Side-chain requirements for a minibinder against a bacterial spermine/spermidine synthase

The chosen site on this bacterial spermine/spermidine synthase posed a problem of mixed chemistry. Aromatic and aliphatic side chains lay among polar groups, glycines and acidic loop residues, so a binder had to cover the nonpolar surface without stranding groups that needed hydrogen bonds. All structures and outcomes described here were a computational model's assessment of the interface, and none came from an experiment.

The target sequence was: MQGGVIGPERCAMETHYKRVLHRVTTPQGELQLQQILDRGDSEMPVYEIIYNGVFLMASYNILSEKALARHAIEPLDNGKSSLSILIGGLGIGYALQAALDYKNVAVADVVEINRHVAQWARTYFVQHNGGALFDPRVRLIQSDIKDYVKISEKTYNAIILDVDNGPARLALEGNRELYESPMVRKMRSMLITGGVLTVWSAHRCEKFLKCLEEIFHSTDVLTVEDIDKRGNPTDYFIYRSRR

The 67-residue starting binder was: MKYRAIVNDNPDYDIVEILKKYGLKDLKPVKKIIDGKPKQVMEVTPEQAVVLAKKLAKYKGLNLHIE

The two are predicted to dock like this:
């Protein structure tokens, strides 16, 4: 199976065009890896992950994903030599990369429902995420994060969630449970005292904020400017709760 | 070797000197044509893959794929 194929499709777009690298049927729907072309060989490749026709993540969504992990771990990085981290959702791997930049992270459990996303993060996205999947501190768990949280008996210093577009506009209706009171209480129980939960969201959701405030000792909402799919600045939101 | 690392062949850089600079002098890049473009191909361990992924990200015009 030798590569030698010139890009198989031309996108008649004003600024760029796309090539579908992989199209995979999963129990939860269709997953695609697309590459945006017309970037030249001197530029790092640009990838997008599309799920059921809905944009989930792209290699240009760097800042908010890294901030998600940093806001969870930085408050805990006070001389402790051994932090245990749970990351729900892998995507490109930026949140994982940011977590691994902390020397005192000893274990990073990463829950990703789609094995193909994990494979792409180790192969296509390797430069984007700094080879994060090759780091021996990483334990990759193929599971729905909802199922993992329900059955896990592990305790973490931080839980970092980047699973969906967030509680306000779910990409998958089945993910609604993740943001509801019973699941949020379970995740609080999985944190050490003083532990931190962070949740990425494309939009603010007042109901979710109130849920967090009722359950956690403290909650704040952080705004992070990043790049949307058109290349325009846009704000994303990080909910940060402390047990 | 456990994994195949593929880097575009960019004449602005000496890949052998870059590998030496970061303690990877034992890697042996071989020039190959992949998808009609020249590439430097080498076999890497997971530890070498991490070093390569992190260090090459700083070089504009060097793009890494691992398979």
């Amino acid at each position: 199976m030798q590569g030698g194929v010139i890009g198989p499709e031309r996108c008649a777009m004003e600024t760029h065009y796309k090539r579908v690298l992989h199209r995979v049927t999963t129990p939860q729907g269709e997953l695609q890896l697309q590459q945006i072309l017309d970037r030249g060989d001197s530029e790092m490749p640009v990838y997008e992950i599309i799920y059921n026709g809905v944009f989930l993540m792209a290699s240009y969504n760097i800042l908010s994903e890294k901030a998600l992990a940093r806001h969870a771990i930085e408050p805990l990085d006070n001389g402790k030599s051994s932090l245990s981290i749970l990351i729900g959702g892998l995507g490109i791997g930026y949140a994982l990369q940011a977590a691994l930049d902390y020397k005192n992270v000893a274990v990073a459990d990463v829950v990703e429902i789609n094995r193909h996303v994990a494979q792409w993060a180790r192969t296509y996205f390797v430069q984007h995420n700094g080879g994060a999947l090759f780091d021996p501190r990483v334990r990759l768990i193929q599971s729905d994060i909802k199922d993992y949280v329900k059955i896990s008996e592990k305790t973490y210093n931080a839980i970092i969630l980047d699973v969906d577009n967030g509680p306000a506009r779910l990409a998958l209706e089945g993910n609604r449970e993740l943001y509801e009171s019973p699941m949020v209480r379970k995740m609080r129980s999985m944190l050490i005292t003083g532990g931190v939960l962070t949740v990425w969201s494309a939009h603010r959701c007042e109901k979710f904020l109130k849920c967090l405030e009722e359950i956690f000792h403290s909650t704040d909402v952080l705004t992070v400017e990043d790049i949307d799919k058109r290349g325009n600045p846009t704000d994303y939101f990080i909910y940060r709760s402390r047990r | 070797m456990k994994y195949r690392a593929i880097v575009n062949d960019n004449p602005d850089y000496d890949i052998v000197e870059i590998l030496k600079k970061y303690g990877l002098k034992d890697l042996k890049p071989v020039k190959k044509i992949i998808d009609g473009k020249p590439k430097q191909v080498m076999e890497v361990t997971p530890e070498q893959a991490v070093v390569l992924a992190k260090k090459l990200a700083k070089y504009k015009g060097l793009n890494l794929h691992i398979e």

In the starting model, binder residues Y3, P46, A49, V50 and I66 surrounded target F134. On the binder's second helix, A53 lay against target V126 and G130. On its fourth strand, L64 rested on target V126 and Q127, and H65 on T123 and Y124. The backbones of binder L56, L62 and L64 hydrogen-bonded to target Q127. Each round was built on, and compared with, the best design so far, termed the baseline.

Round 1 combined A57->K and G61->F, and predicted binding was weaker. Binder A57 had only grazed target Q127, while G61, in a loop, had shared a backbone hydrogen bond with target S42. The variant could not be placed on the target with confidence, so neither substitution could be singled out.

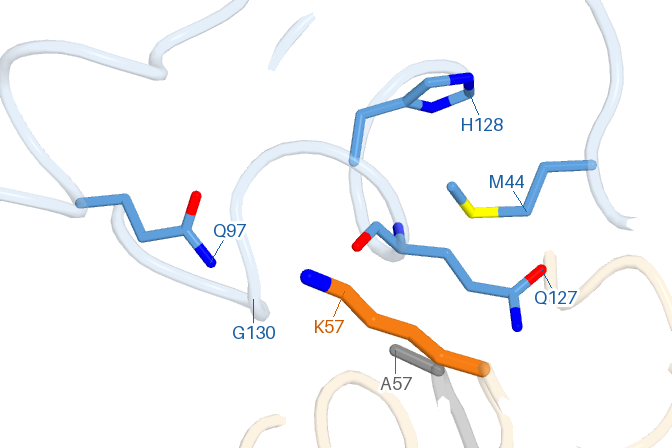
Binder A57->K near target Q127, H128 and G130, with the old side chain gray, the new one orange and target residues blue. The close-ups each come from a single predicted structure, whose polar contacts are dashed; some don't hold up in repeat predictions, and the text doesn't count them.

In round 2, A49->V gave higher predicted affinity. Both residues touched target F134 from the second helix, and the two extra methyl groups of valine probably filled the space beside the aromatic ring more completely. V49 entered the baseline.

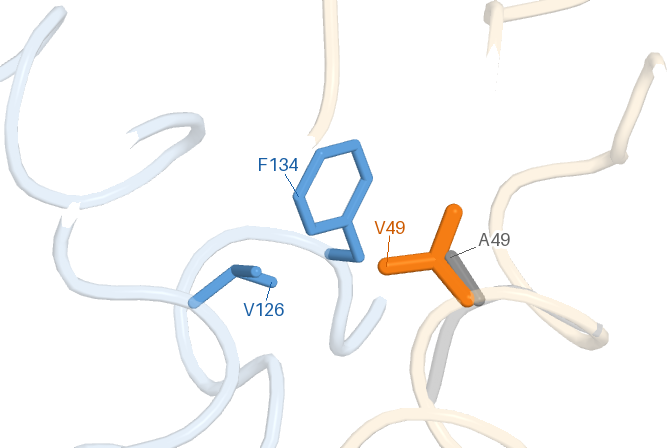
Binder A49->V with target V126 and F134.

Round 3 made L64->A, which was predicted to bind far more weakly. Alanine kept the backbone hydrogen bond and the contact with target Q127 but no longer reached V126. The loss suggested that the nonpolar side chain of leucine mattered in its own right.

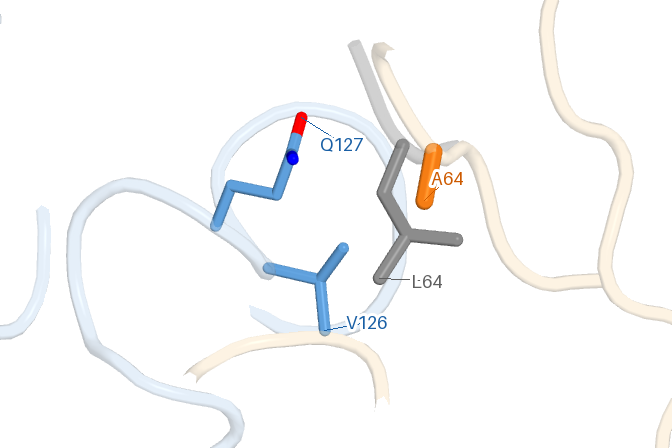
Binder L64->A with target V126 and Q127.

L64->V, in round 4, was inferior by the score. Valine retained both target neighbours and the hydrogen bond, so the contacts alone did not explain the decline. A shorter side chain, branched close to the backbone, may have covered V126 less fully.

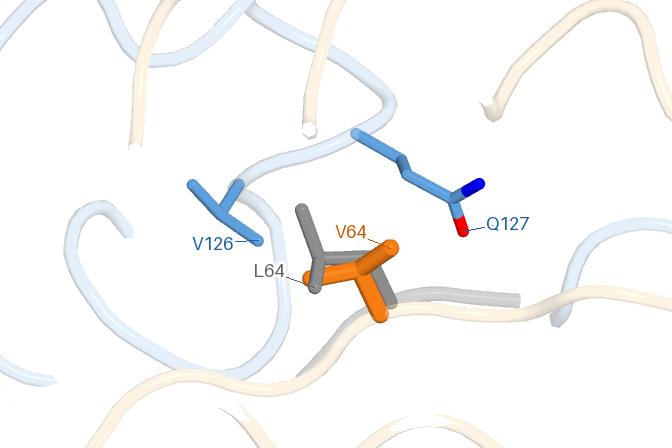
Binder L64->V beside target V126 and Q127.

With L64->Y in round 5, predicted affinity was lower. Tyrosine stayed on target Q127 but lost V126. Binder A53 also left V126, K54 left G130, and L56 lost its bond to Q127, while binder K37 gained a salt bridge to target D41 and N63 a bond to the S42 backbone. The ring appeared to shift the binder. Leucine, having outperformed smaller and larger replacements, was kept.

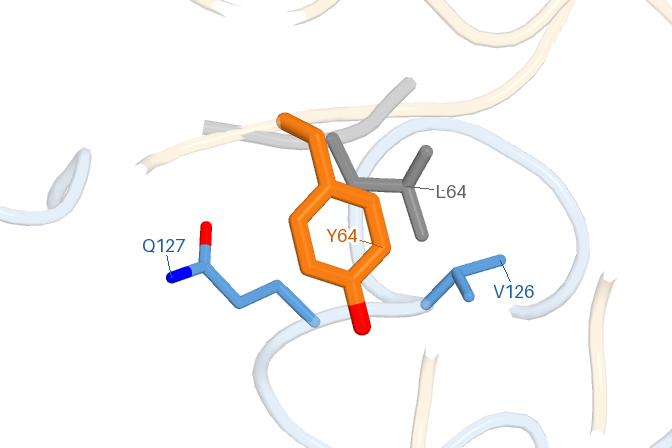
Binder L64->Y near target V126 and Q127.

Round 6 introduced H65->Q, which was predicted to be harmful. Histidine had lain against target T123 and Y124, whereas glutamine hydrogen-bonded to target Y47. Binder K37 and N63 also gained polar contacts with the target loop containing D41 and E43. These additions apparently did not compensate for the lost packing.

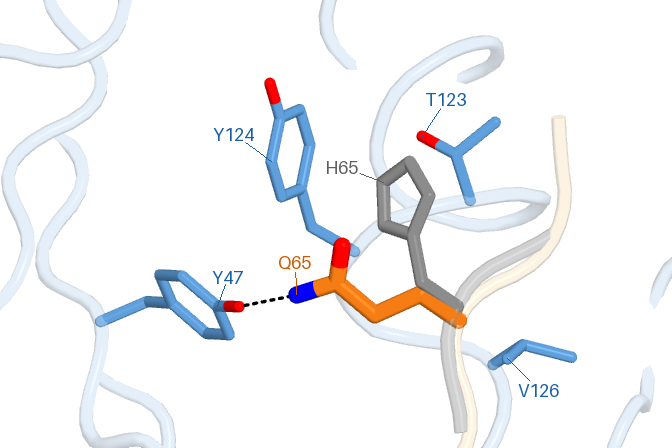
Binder H65->Q with target Y47, T123 and Y124.

The pairing of Y3->R with G61->M in round 7 weakened predicted binding. Arginine, on the binder's first strand, still touched target F134 but brought a positive charge close to target R122. Methionine settled against target S42, which glycine had scarcely contacted in this baseline. Charge repulsion or the loss of glycine's flexibility could have been responsible.

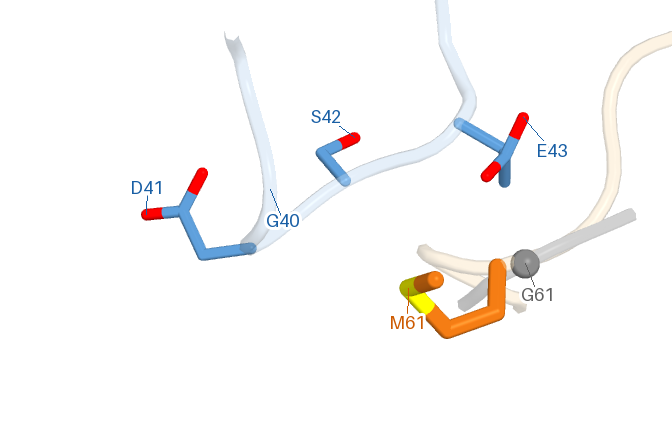
Binder G61->M with target D41, S42 and E43.

Round 8 joined A53->K to I66->Q, and the result was greatly inferior by the score. Binder A53 had sat against target V126 and G130, and I66 against V126. No reliable binding arrangement emerged for the variant. Both substitutions put polar groups where nonpolar ones had met the target, a plausible cost, although their effects were not separable.

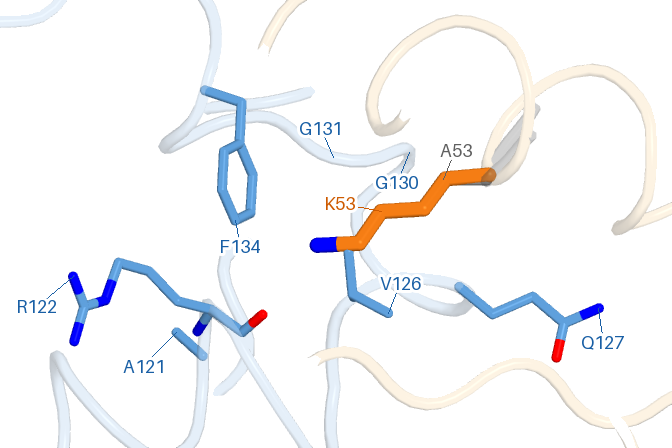
Binder A53->K, with the variant overlaid on the earlier design's pose, near target V126, Q127 and G130.

In round 9, V49->H lowered predicted affinity sharply. Valine had rested on target F134, but with histidine the model found no convincing placement for the binder. Considered alongside alanine and valine, the imidazole ring was probably too large or too polar for this space.

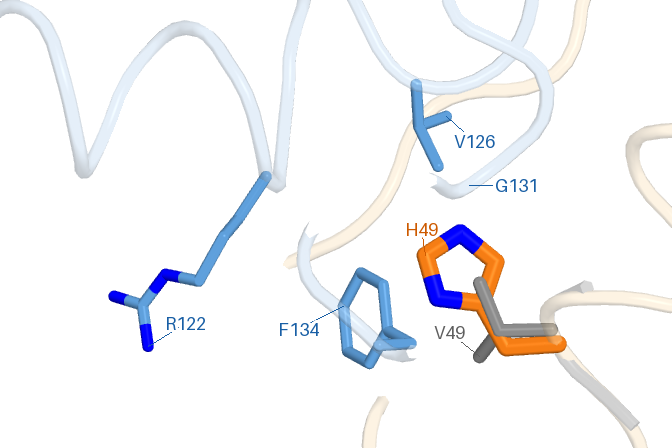
Binder V49->H, with the variant overlaid on the earlier design's pose, near target V126, G131 and F134.

Round 10 combined V50->R with H65->Y, and the design was predicted to bind more tightly. Binder V50 had touched only target F134. Arginine kept that contact, extended to G131 and D135, and formed a salt bridge with D135, an arrangement suited to a long aliphatic stem ending in a positive charge. Tyrosine lay on target T123 and Y124, as histidine had, with a broader ring. Both were carried forward, with the share of each unresolved.

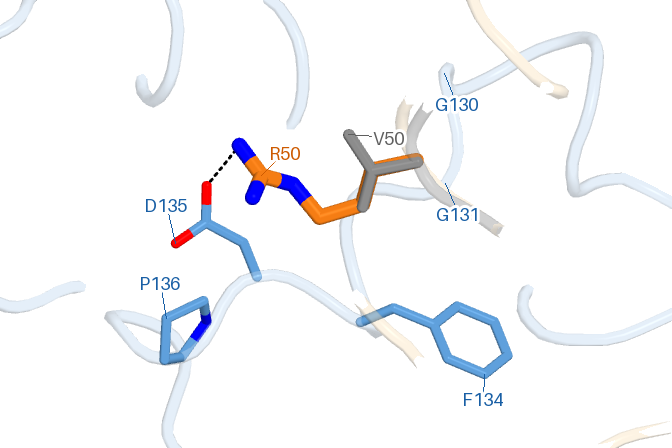
Binder V50->R with target G131, F134 and D135.

A53->L, in round 11, was predicted to be very harmful. Leucine added target Q127 to the V126 and G130 contacts of alanine, and binder K37 and N63 gained contacts. However, binder R50 left target G131, K54 left G130, and L56 lost its backbone bond to Q127. Glycine lets a neighbouring helix approach closely, and leucine probably wedged the two surfaces apart.

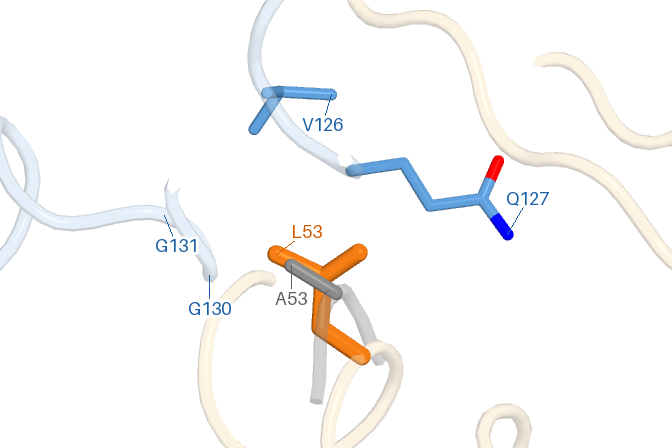
Binder A53->L with target V126, Q127 and G130.

Round 12 made Y65->L, and predicted binding was weaker. Leucine touched the same target residues, T123 and Y124, so the difference presumably lay in the quality of the fit. A flat aromatic ring may have matched this surface better than a branched aliphatic group.

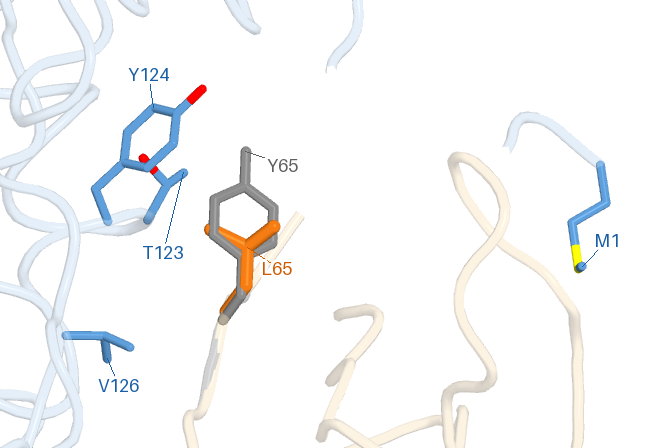
Binder Y65->L with target T123 and Y124.

For R50->F with Y65->E in round 13, predicted affinity was much lower. Phenylalanine covered target G131, F134, D135 and P136 but could not form the salt bridge. Glutamate abandoned target T123 and Y124 and merely brushed V126. Binder A53, K54 and L56 also lost contacts, while K37 and N63 gained some with target D41. Either substitution, or both, could have displaced the helix.

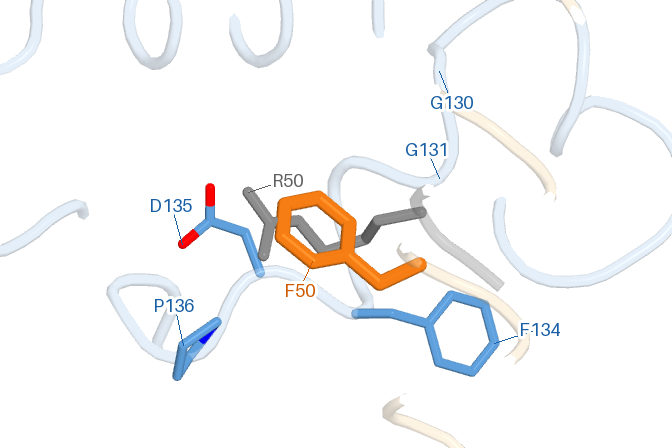
Binder R50->F with target G131, F134, D135 and P136.

Round 14 introduced A57->Q, which was superior by the score. Alanine had hardly reached target Q127. Glutamine lay against it and hydrogen-bonded to the backbone of target Q127 and H128, while binder I66 regained contact with F134. The neutral amide seemed to have the reach needed to satisfy exposed main-chain groups, and Q57 joined the baseline.

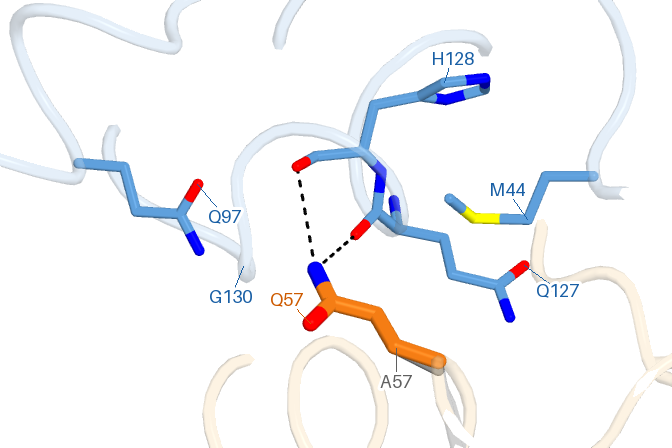
Binder A57->Q with target Q127 and H128.

After P46->V in round 15, the design was predicted to bind more weakly. Valine still touched target F134, but binder R50 lost target G131 and I66 lost F134. Proline's rigid ring may have set the geometry of the early part of the second helix, positioning the other residues around F134.

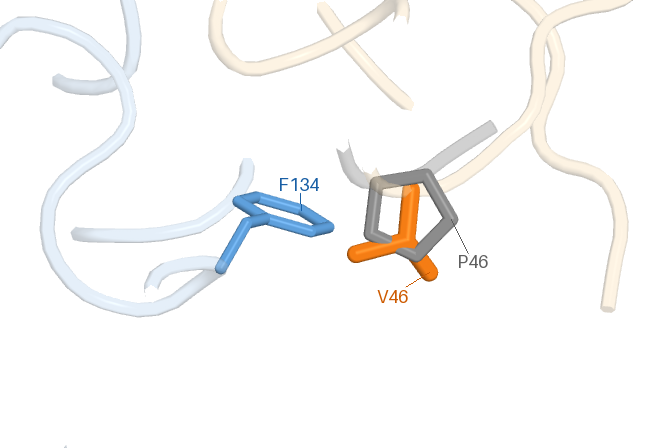
Binder P46->V with target F134.

Round 16 paired R50->E with Y65->L, and predicted binding was far weaker. Arginine had spanned target G131, F134 and D135, although this baseline's model did not show the salt bridge. Glutamate touched only D135, placing two negative charges together. Leucine kept target Y124 but lost T123, and binder I66 left F134, while K37 gained a salt bridge to target D41. Y65->L alone had cost less on an earlier baseline, which suggested that the charge reversal added to the damage.

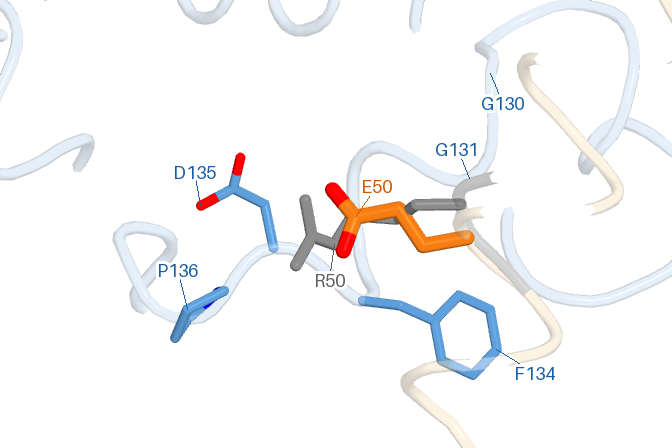
Binder R50->E with target G131, F134 and D135.

The best design overall came from round 14 and carried A49->V, V50->R, A57->Q and H65->Y. Its predicted binding was far stronger than that of the starting binder, and its interface was modelled with confidence.

Its sequence was: MKYRAIVNDNPDYDIVEILKKYGLKDLKPVKKIIDGKPKQVMEVTPEQVRVLAKKLQKYKGLNLYIE

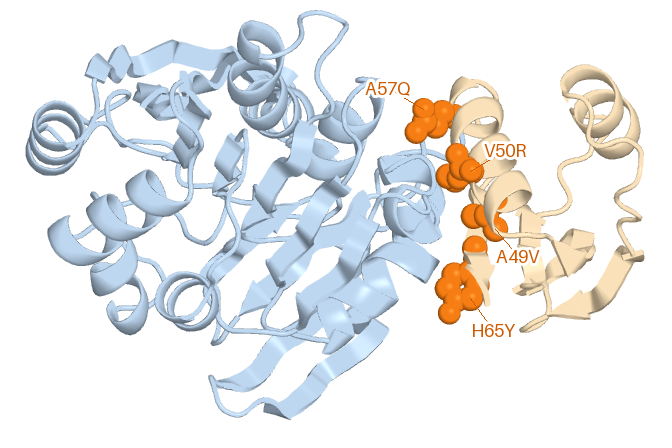
The whole final complex, with the target pale blue, the binder pale orange and side chains that differed from the start as orange spheres.

Taken together, the predictions favoured close nonpolar packing on target F134 and V126, bordered by well-placed polar groups. Around F134 they preferred proline at binder position 46 and a compact valine at 49, with Y3 and I66 completing the cluster, although those two were changed only in pairs. They favoured a small alanine at 53 against target G130, leucine at 64 across V126 and Q127, and an aromatic residue at 65 on T123 and Y124. At the edges, they supported glutamine at 57 for the backbone of target Q127 and H128 and, on evidence from paired substitutions, arginine at 50 beside D135.

The predictions disfavoured bulk at binder position 53, histidine at 49, and the smaller or aromatic replacements at 64. Like charges near target R122 or D135 appeared only in poorer variants, each with a second substitution. New contacts with the target loop around D41 repeatedly accompanied weaker predicted binding and did not appear to make up for disturbed packing at the centre of the site.